Mutations in a minibinder against a DUF3144 domain-containing protein

The target, a DUF3144 domain-containing protein from Alphaproteobacteria: MTEESDELTLNTQIANQFINIANSLISDGKPAMAIASGLRHASANFSAFAIASSQLTPPPLDTLNSEFNELFTYYFERHRENTPNDLGLEALIEKAKNEI

The starting binder, 71 residues in three helices: SELLRRIQEIDRNASRYLGYADQLEELFQVAKIYARKFGQEGDPEWQEALRRLENLVGSAKRVAAARAANN

Folding the sequences together gives this model.
């Protein structure tokens, strides 16, 4: 069962779809840093398309960079804060050992 | 089986587990023994789940090695 995410915005729902793809690529053996780099490449490409299509000049690069920095900082801190929490792995291993 | 479902759940959330190489490797070894004991080694669903878990273990080991090199 997939952990339910915050569904307050369309942007979050779309981001979760890309994360599902990223997780599949990890499971296929692709390096996490390469996946992250590819996501940044794709984001830059499509953002440029959307901004050019909207005839926004000059492009609002400072706003885009600030938004990325805020999101990165938020997610980085959440990913760091779990040293004693192994997402239930030890409990799962123990249960499986008891059944074999 | 419950173990298979939990492994598939880990796969769907793979990036969250990259910090747990040792635990993932232990889970992989236990899951192989489990699949053998319960006659699942020929089951394509089990085969795929184990393949993807093995890849995740490798990815997590690469993360652990990178962190050690930066210290």
């Amino acid at each position: 069962m997939t952990e339910e995410s915050d569904e307050l915005t369309l942007n979050t729902q779309i981001a979760n779809q890309f994360i599902n793809i990223a997780n599949s690529l990890i499971s296929d053996g692709k390096p996490a840093m390469a996946i992250a780099s590819g996501l940044r490449h794709a984001s830059a490409n499509f953002s440029a398309f959307a901004i050019a299509s909207s005839q926004l000049t000059p492009p609002p690069l400072d706003t885009l960079n600030s938004e990325f920095n805020e999101l990165f900082t938020y997610y980085f801190e959440r990913h760091r804060e779990n040293t004693p929490n192994d997402l239930g792995l030890e409990a799962l291993i123990e249960k499986a050992k008891n059944e074999i | 089986s419950e173990l298979l479902r939990r492994i598939q759940e880990i796969d769907r959330n793979a990036s969250r587990y990259l910090g747990y190489a040792d635990q993932l490797e232990e889970l992989f070894q236990v899951a192989k023994i489990y699949a053998r004991k319960f006659g699942q080694e020929g089951d394509p669903e089990w085969q795929e789940a184990l393949r993807r878990l093995e890849n995740l273990v490798g990815s997590a080991k690469r993360v652990a090695a990178a962190r050690a090199a930066n210290n």

The site has two parts. Target residues Asn23 to Gly29 form a mostly polar patch, met by binder helices 1 and 3. Target residues Asn85 to Ile100 present a hydrophobic strip, including Leu87, Leu89, Leu92, Ile93 and Ala96, against binder helices 1 and 2. All structures and binding effects described here are computed, and none has been measured. Each trial mutates the best design so far, called the baseline.

Trial 1 is Q40L, at a binder loop residue with no lasting target contact. Predicted affinity is about the same. The pose shifts, but Leu40 finds no steady partner either.

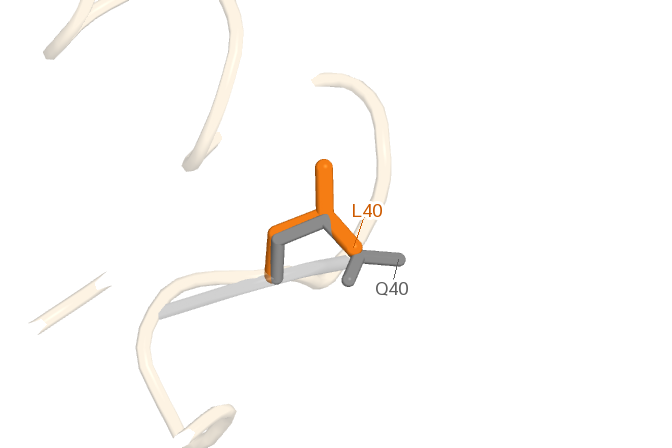
Q40L, with the old binder overlaid on the new pose, the old side chain gray and the new one orange; target residues, blue in close-ups, are too distant to draw. Here and below, any dashes link polar atoms that lie close in one sampled model; the discussion ignores those that don't recur across predictions.

Trial 2, E9R, reverses a charge on helix 1 at another position that does not engage the target. It ties with the baseline in silico. Although the pose moves, Arg9 also remains unengaged.

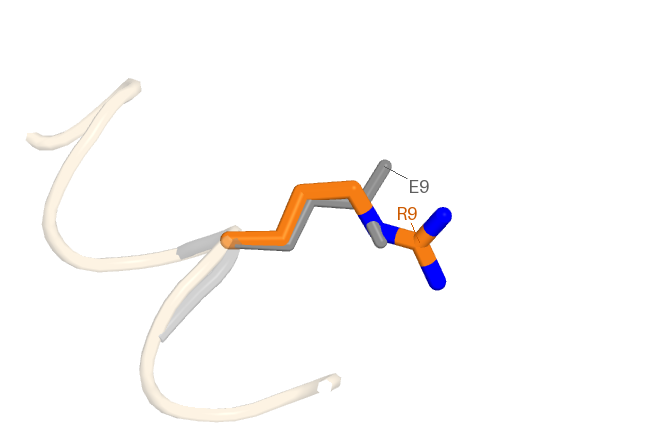
E9R, with the old binder overlaid on the new pose and no target residue nearby.

Trial 3 is K37R/S59T. Binder Lys37, on helix 2, hydrogen-bonds to the backbone of target Glu99 and rests on Ile100, while Ser59, on helix 3, grazes target Ile26 and Lys30. The pair is expected to make little difference. Arg37 keeps only the packing, and Thr59 holds no contact.

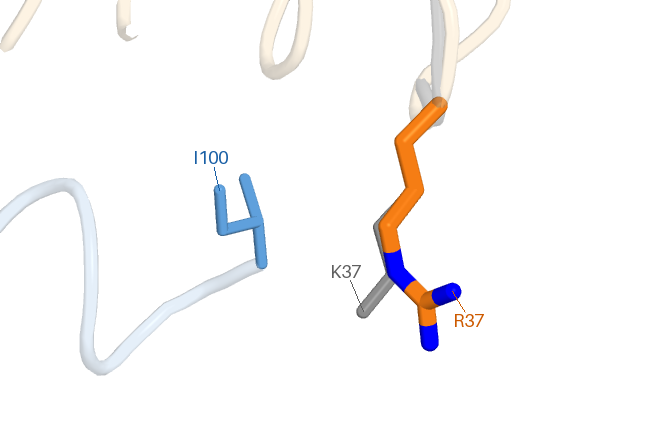
K37R beside target Ile100, with the old binder overlaid on the new pose.

Trial 4, Y17F/L18E, changes helix 1, where Tyr17 lies against target Leu87 and Leu89, and Leu18 against target Ile26. Predicted affinity holds level. In a shifted pose, Phe17 keeps both leucines and Glu18 lets go of Ile26, so neither the hydroxyl nor Leu18 seems essential here.

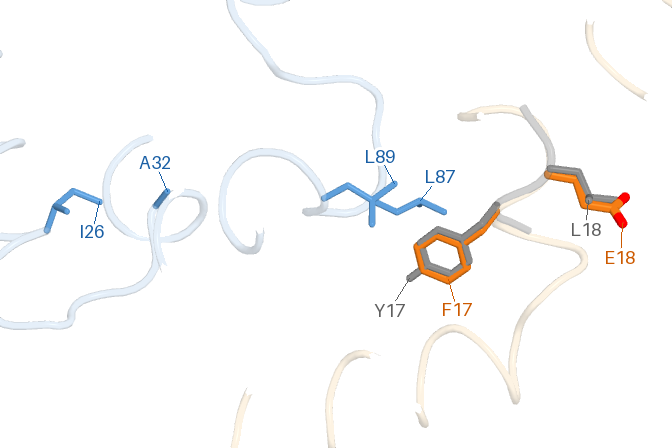
Y17F/L18E with target Ile26, Ala32, Leu87 and Leu89.

Trial 5 is S15D/N55Y. Binder Ser15 hydrogen-bonds to target Asn23, and binder Asn55 to the backbone of target Ser27, beside Asp28 and Gly29. The variant underperforms in silico and yields no reliable pose. An added acid or a bulky ring may fit this patch poorly, but their effects cannot be separated.

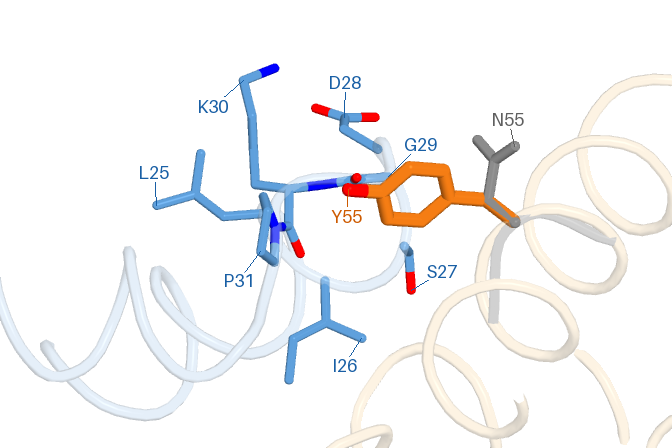
N55Y overlaid on the earlier pose, near target residues Leu25 to Pro31.

Trial 6, A14P/S59N, is still made on the starting design. Binder Ala14 touches target Asn23 and Ile26, with a backbone hydrogen bond to Asn23, while binder Ser59 hardly reaches the target. Predicted affinity is higher, and this becomes the baseline. Pro14 keeps the packing without the hydrogen bond. Asn59 bonds to the target backbone at Ile26, Lys30 and Ala32, plausibly because its amide reaches farther than a serine hydroxyl. Binder Arg16 also gains contact with target Leu87.

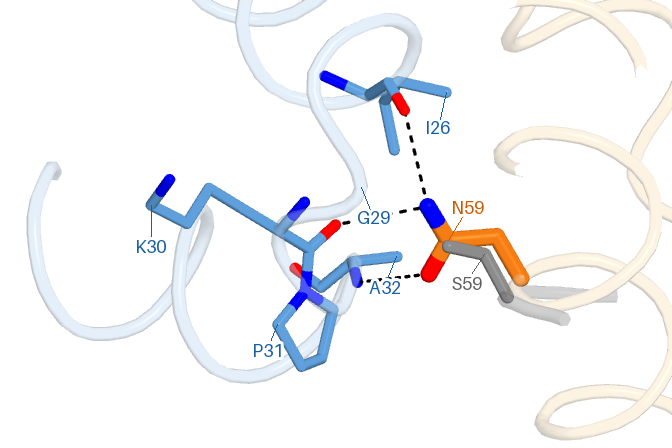
S59N with target Ile26 and Gly29 to Ala32.

Trial 7 makes R6Y/I10A on helix 1, where Arg6 leans on target Leu92 and Ile10 skims target Leu89 and Leu92. These mutations are expected to hurt. No dependable pose emerges, so poorer coverage of the leucines is only a possible explanation.

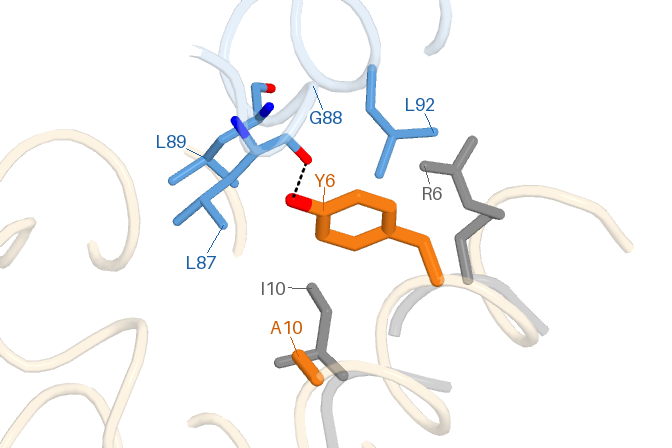
R6Y/I10A near target Leu87, Leu89 and Leu92.

Trial 8, N59G, removes the binder amide that bonds to the target backbone. Predicted affinity is lower. Gly59 has no stable contact, and binder Ser15 loses its backbone bond to target Asn23. This single mutation suggests that Asn59 helps anchor the binder at the polar patch.

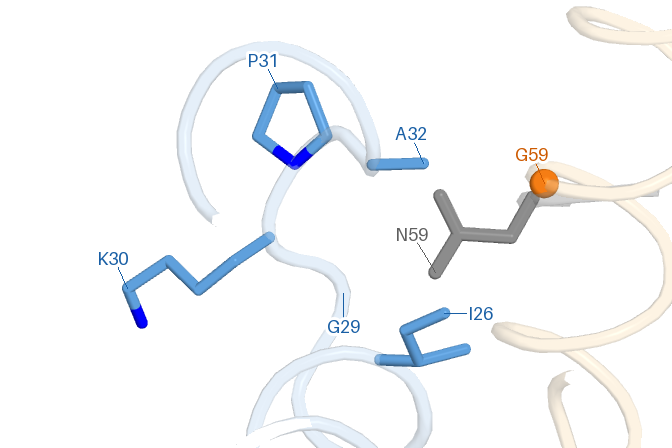
N59G with target Ile26, Lys30 and Ala32.

Trial 9 is D11N/F38L. Asp11, on helix 1, hydrogen-bonds to target Ser27, and Phe38, on helix 2, brushes target Glu99 and Ile100. The computed result is essentially unchanged, so the baseline stays. Asn11 only grazes Ser27 and Leu38 loses touch, suggesting that the old contacts contribute modestly here.

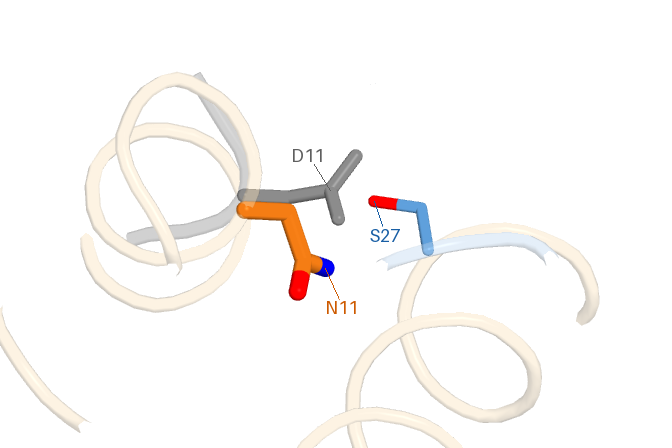
D11N beside target Ser27.

Trial 10, S15R/Q23Y, replaces the binder serine bonded to target Asn23 and a helix 2 glutamine that touches target Leu89. The pair outperforms the baseline in silico and is carried forward. Arg15 retains the backbone bond to Asn23 and reaches target Ile19, while Tyr23 spreads over target Asp86, Leu89, Glu90 and Ile93. Both larger side chains cover more of the target, and either could account for the gain.

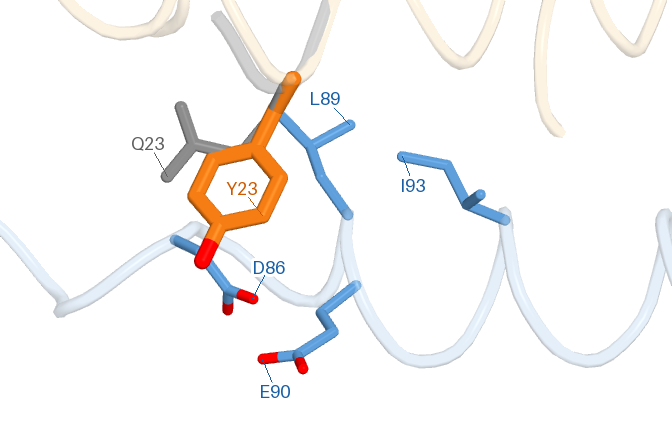
Q23Y with target Asp86, Leu89, Glu90 and Ile93.

Trial 11 is L24V/Y34F, on helix 2. Leu24 sits against target Leu89, and Tyr34 against target Glu99 and Ile100. Predicted affinity is far lower, with no trustworthy pose to explain why. Valine is shorter and less suited to a helix, and phenylalanine lacks the hydroxyl, so either could be responsible.

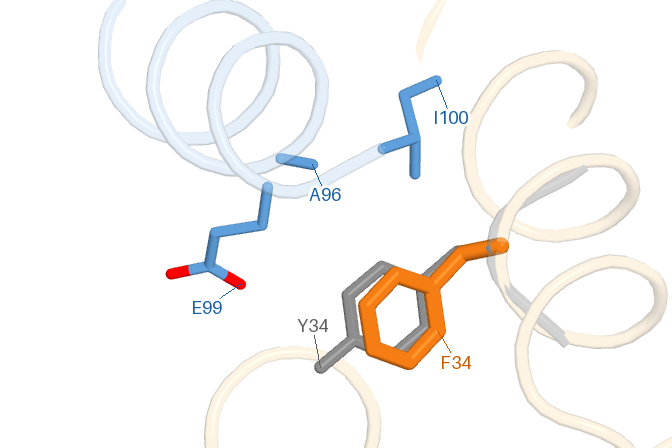
Y34F overlaid on the earlier pose, near target Ala96, Glu99 and Ile100.

Trial 12, L3F, changes a leucine early in helix 1 that contacts target Leu92 and Ala96. The mutation is expected to help and joins the baseline. Phe3 has the same partners, and its ring probably fills the space beside the small alanine better. Binder Tyr34 now also meets target Ala96, and binder Phe38 settles against target Glu99 and Ile100.

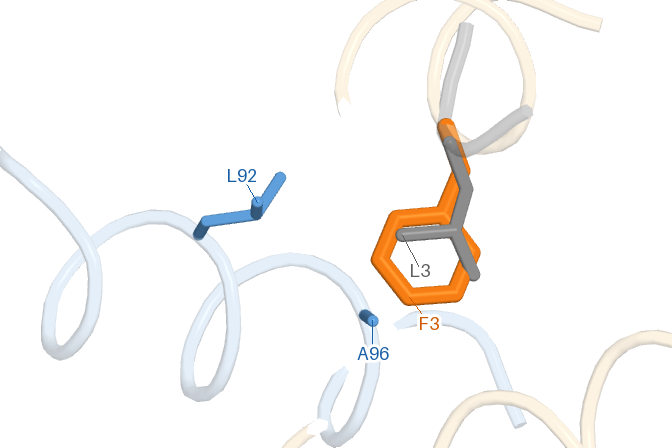
L3F with target Leu92 and Ala96.

Trial 13 is D11L/Y23T. Binder Asp11 bonds to target Ser27, and binder Tyr23 now adds a hydrogen bond with target Glu90 to its broad packing. In silico, the variant underperforms. Leu11 scarcely meets Ser27 and Thr23 keeps only target Leu89, so lost contact at either position may matter.

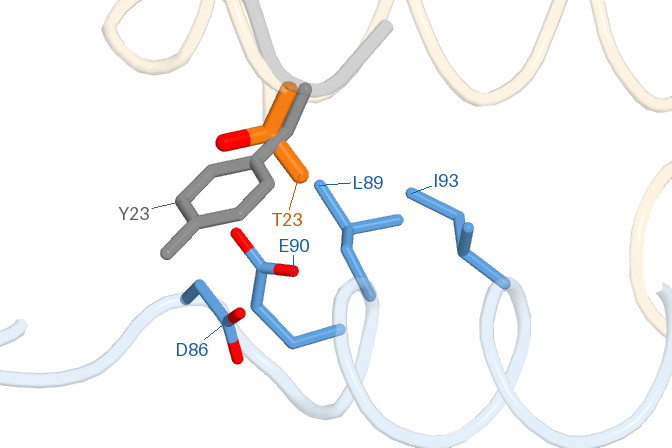
Y23T with target Asp86, Leu89, Glu90 and Ile93.

Trial 14, Y23T/I33L, replaces the same tyrosine along with a helix 2 isoleucine resting on target Ile100. Predicted affinity is much lower. Thr23 again reaches only Leu89, and Leu33 makes just glancing contact with Ile100. Helix 2 may be loosening at both ends of the strip.

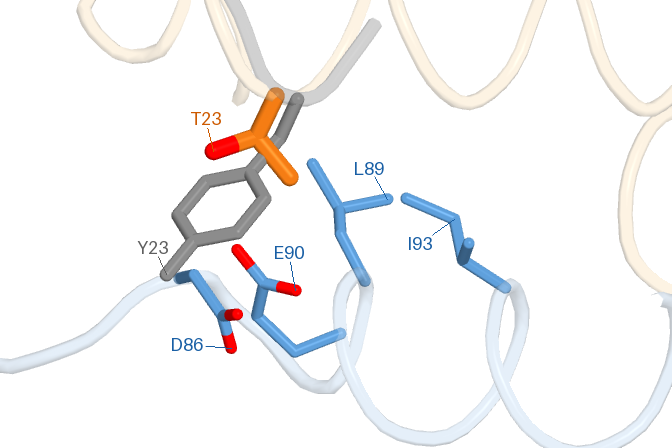
Y23T beside target Asp86, Leu89, Glu90 and Ile93.

Trial 15 is P14A/R16Q. Binder Pro14 lies against target Asn23 and Ile26, and binder Arg16 against target Leu87. The pair is expected to hurt badly, and its pose is uncertain. Glutamine may lack the reach to cover Leu87, though neither mutation is tested alone.

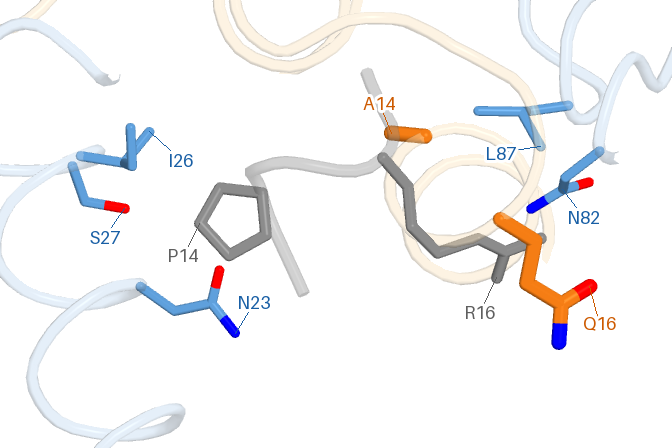
P14A/R16Q overlaid on the earlier pose, near target Asn23, Ile26 and Leu87.

Trial 16 is R15A/Y20H. Binder Arg15 contacts target Ile19 and Asn23, while Tyr20, in the loop after helix 1, covers target Asp86, Leu87 and Leu89. This design underperforms by a wide margin in silico. Ala15 merely skims Asn23, and His20 bonds to the backbone of target Asn85 but gives up Leu87. The new bond apparently cannot replace the lost packing.

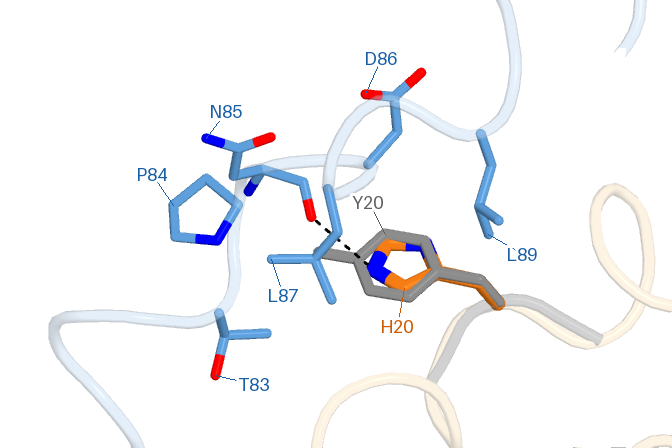
Y20H with target Thr83 to Leu87 and Leu89.

Trial 17, R15N/Y23N, puts asparagines in place of the arginine on target Ile19 and the tyrosine across the strip. Predicted affinity falls steeply. Binder Asn15 has no lasting contact, binder Asn23 touches only target Leu89, and neighbouring helix 1 contacts with the polar patch disappear. Short amides probably cannot span these gaps.

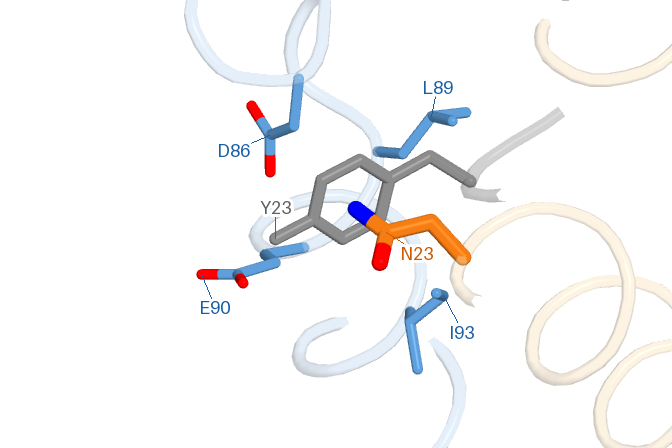
Y23N with target Asp86, Leu89, Glu90 and Ile93.

Trial 18 makes D11L alone, replacing the aspartate bonded to target Ser27. It underperforms in silico. Leu11 hardly contacts Ser27, and binder Tyr23 loses its bond to target Glu90. With binder Pro14 present, leucine seems to gain little in return.

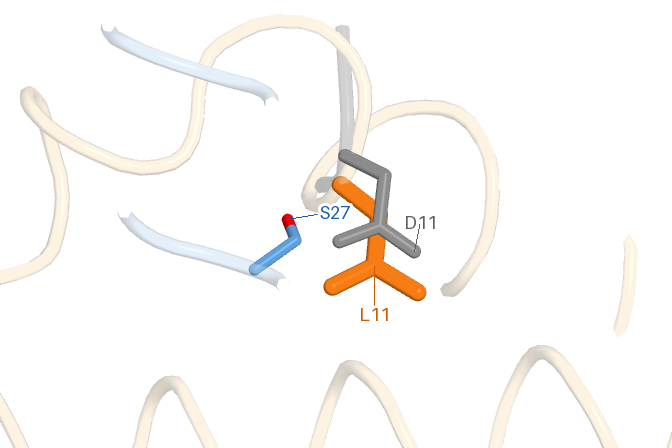
D11L beside target Ser27.

Trial 19, D11L/P14A, changes that aspartate together with the proline lying on target Asn23 and Ile26. Predicted affinity is higher, and both mutations are kept. Leu11 now rests on target Ser27 and forms a backbone hydrogen bond to it. The backbones of binder Ala14 and Arg12 bond to target Asn23, and binder Arg52 bonds to target Ser24. Alanine restores the backbone NH that proline lacks, which may let helix 1 sit in a way that accommodates leucine.

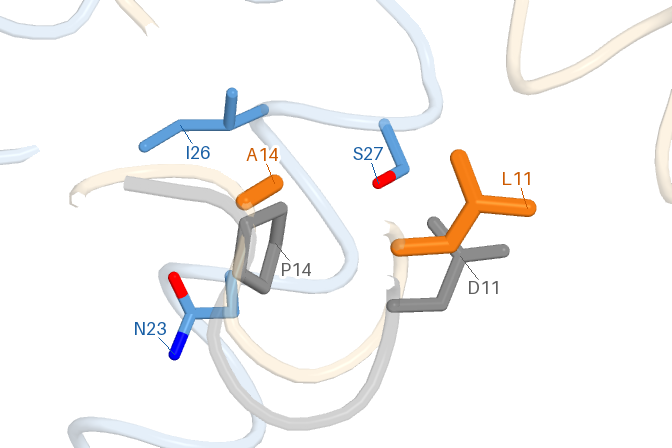
D11L/P14A with target Asn23, Ile26 and Ser27.

The best design comes from trial 19. It carries L3F/D11L/S15R/Q23Y/S59N, with position 14 back at alanine, and far outperforms the start in silico, with a confidently predicted interface.

Its sequence: SEFLRRIQEILRNARRYLGYADYLEELFQVAKIYARKFGQEGDPEWQEALRRLENLVGNAKRVAAARAANN

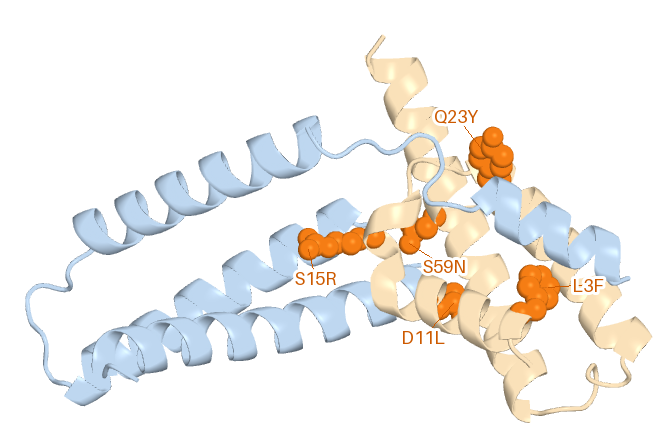
The final complex, with the target pale blue, the binder pale orange and side chains that differ from the start as orange spheres.

Along the target's hydrophobic strip, the predictions favor broad aromatic side chains on the binder: Phe3 over Leu92 and Ala96, Tyr23 over Leu89 and Ile93, and Tyr20 plus either tyrosine or phenylalanine at 17 over Leu87 and Leu89. Binder Leu27 and Val30 add nonpolar packing, and salt bridges join binder Glu26 to target Lys97 and binder Arg51 and Arg52 to target Asp28, though none of these five is varied.

At the polar patch, the predictions favor an amide at binder position 59 that reaches the target backbone, a long arginine at 15, and alanine at 14 paired with leucine at 11. They argue against leucine at 11 alongside Pro14, and against glycine at 59. On the less certain evidence of paired mutations, they also disfavor short side chains at 15 and 23, histidine at 20, tyrosine at 55, and the replacements tried for Arg6, Ile10, Arg16, Leu24, Ile33 and Tyr34, even those that look conservative.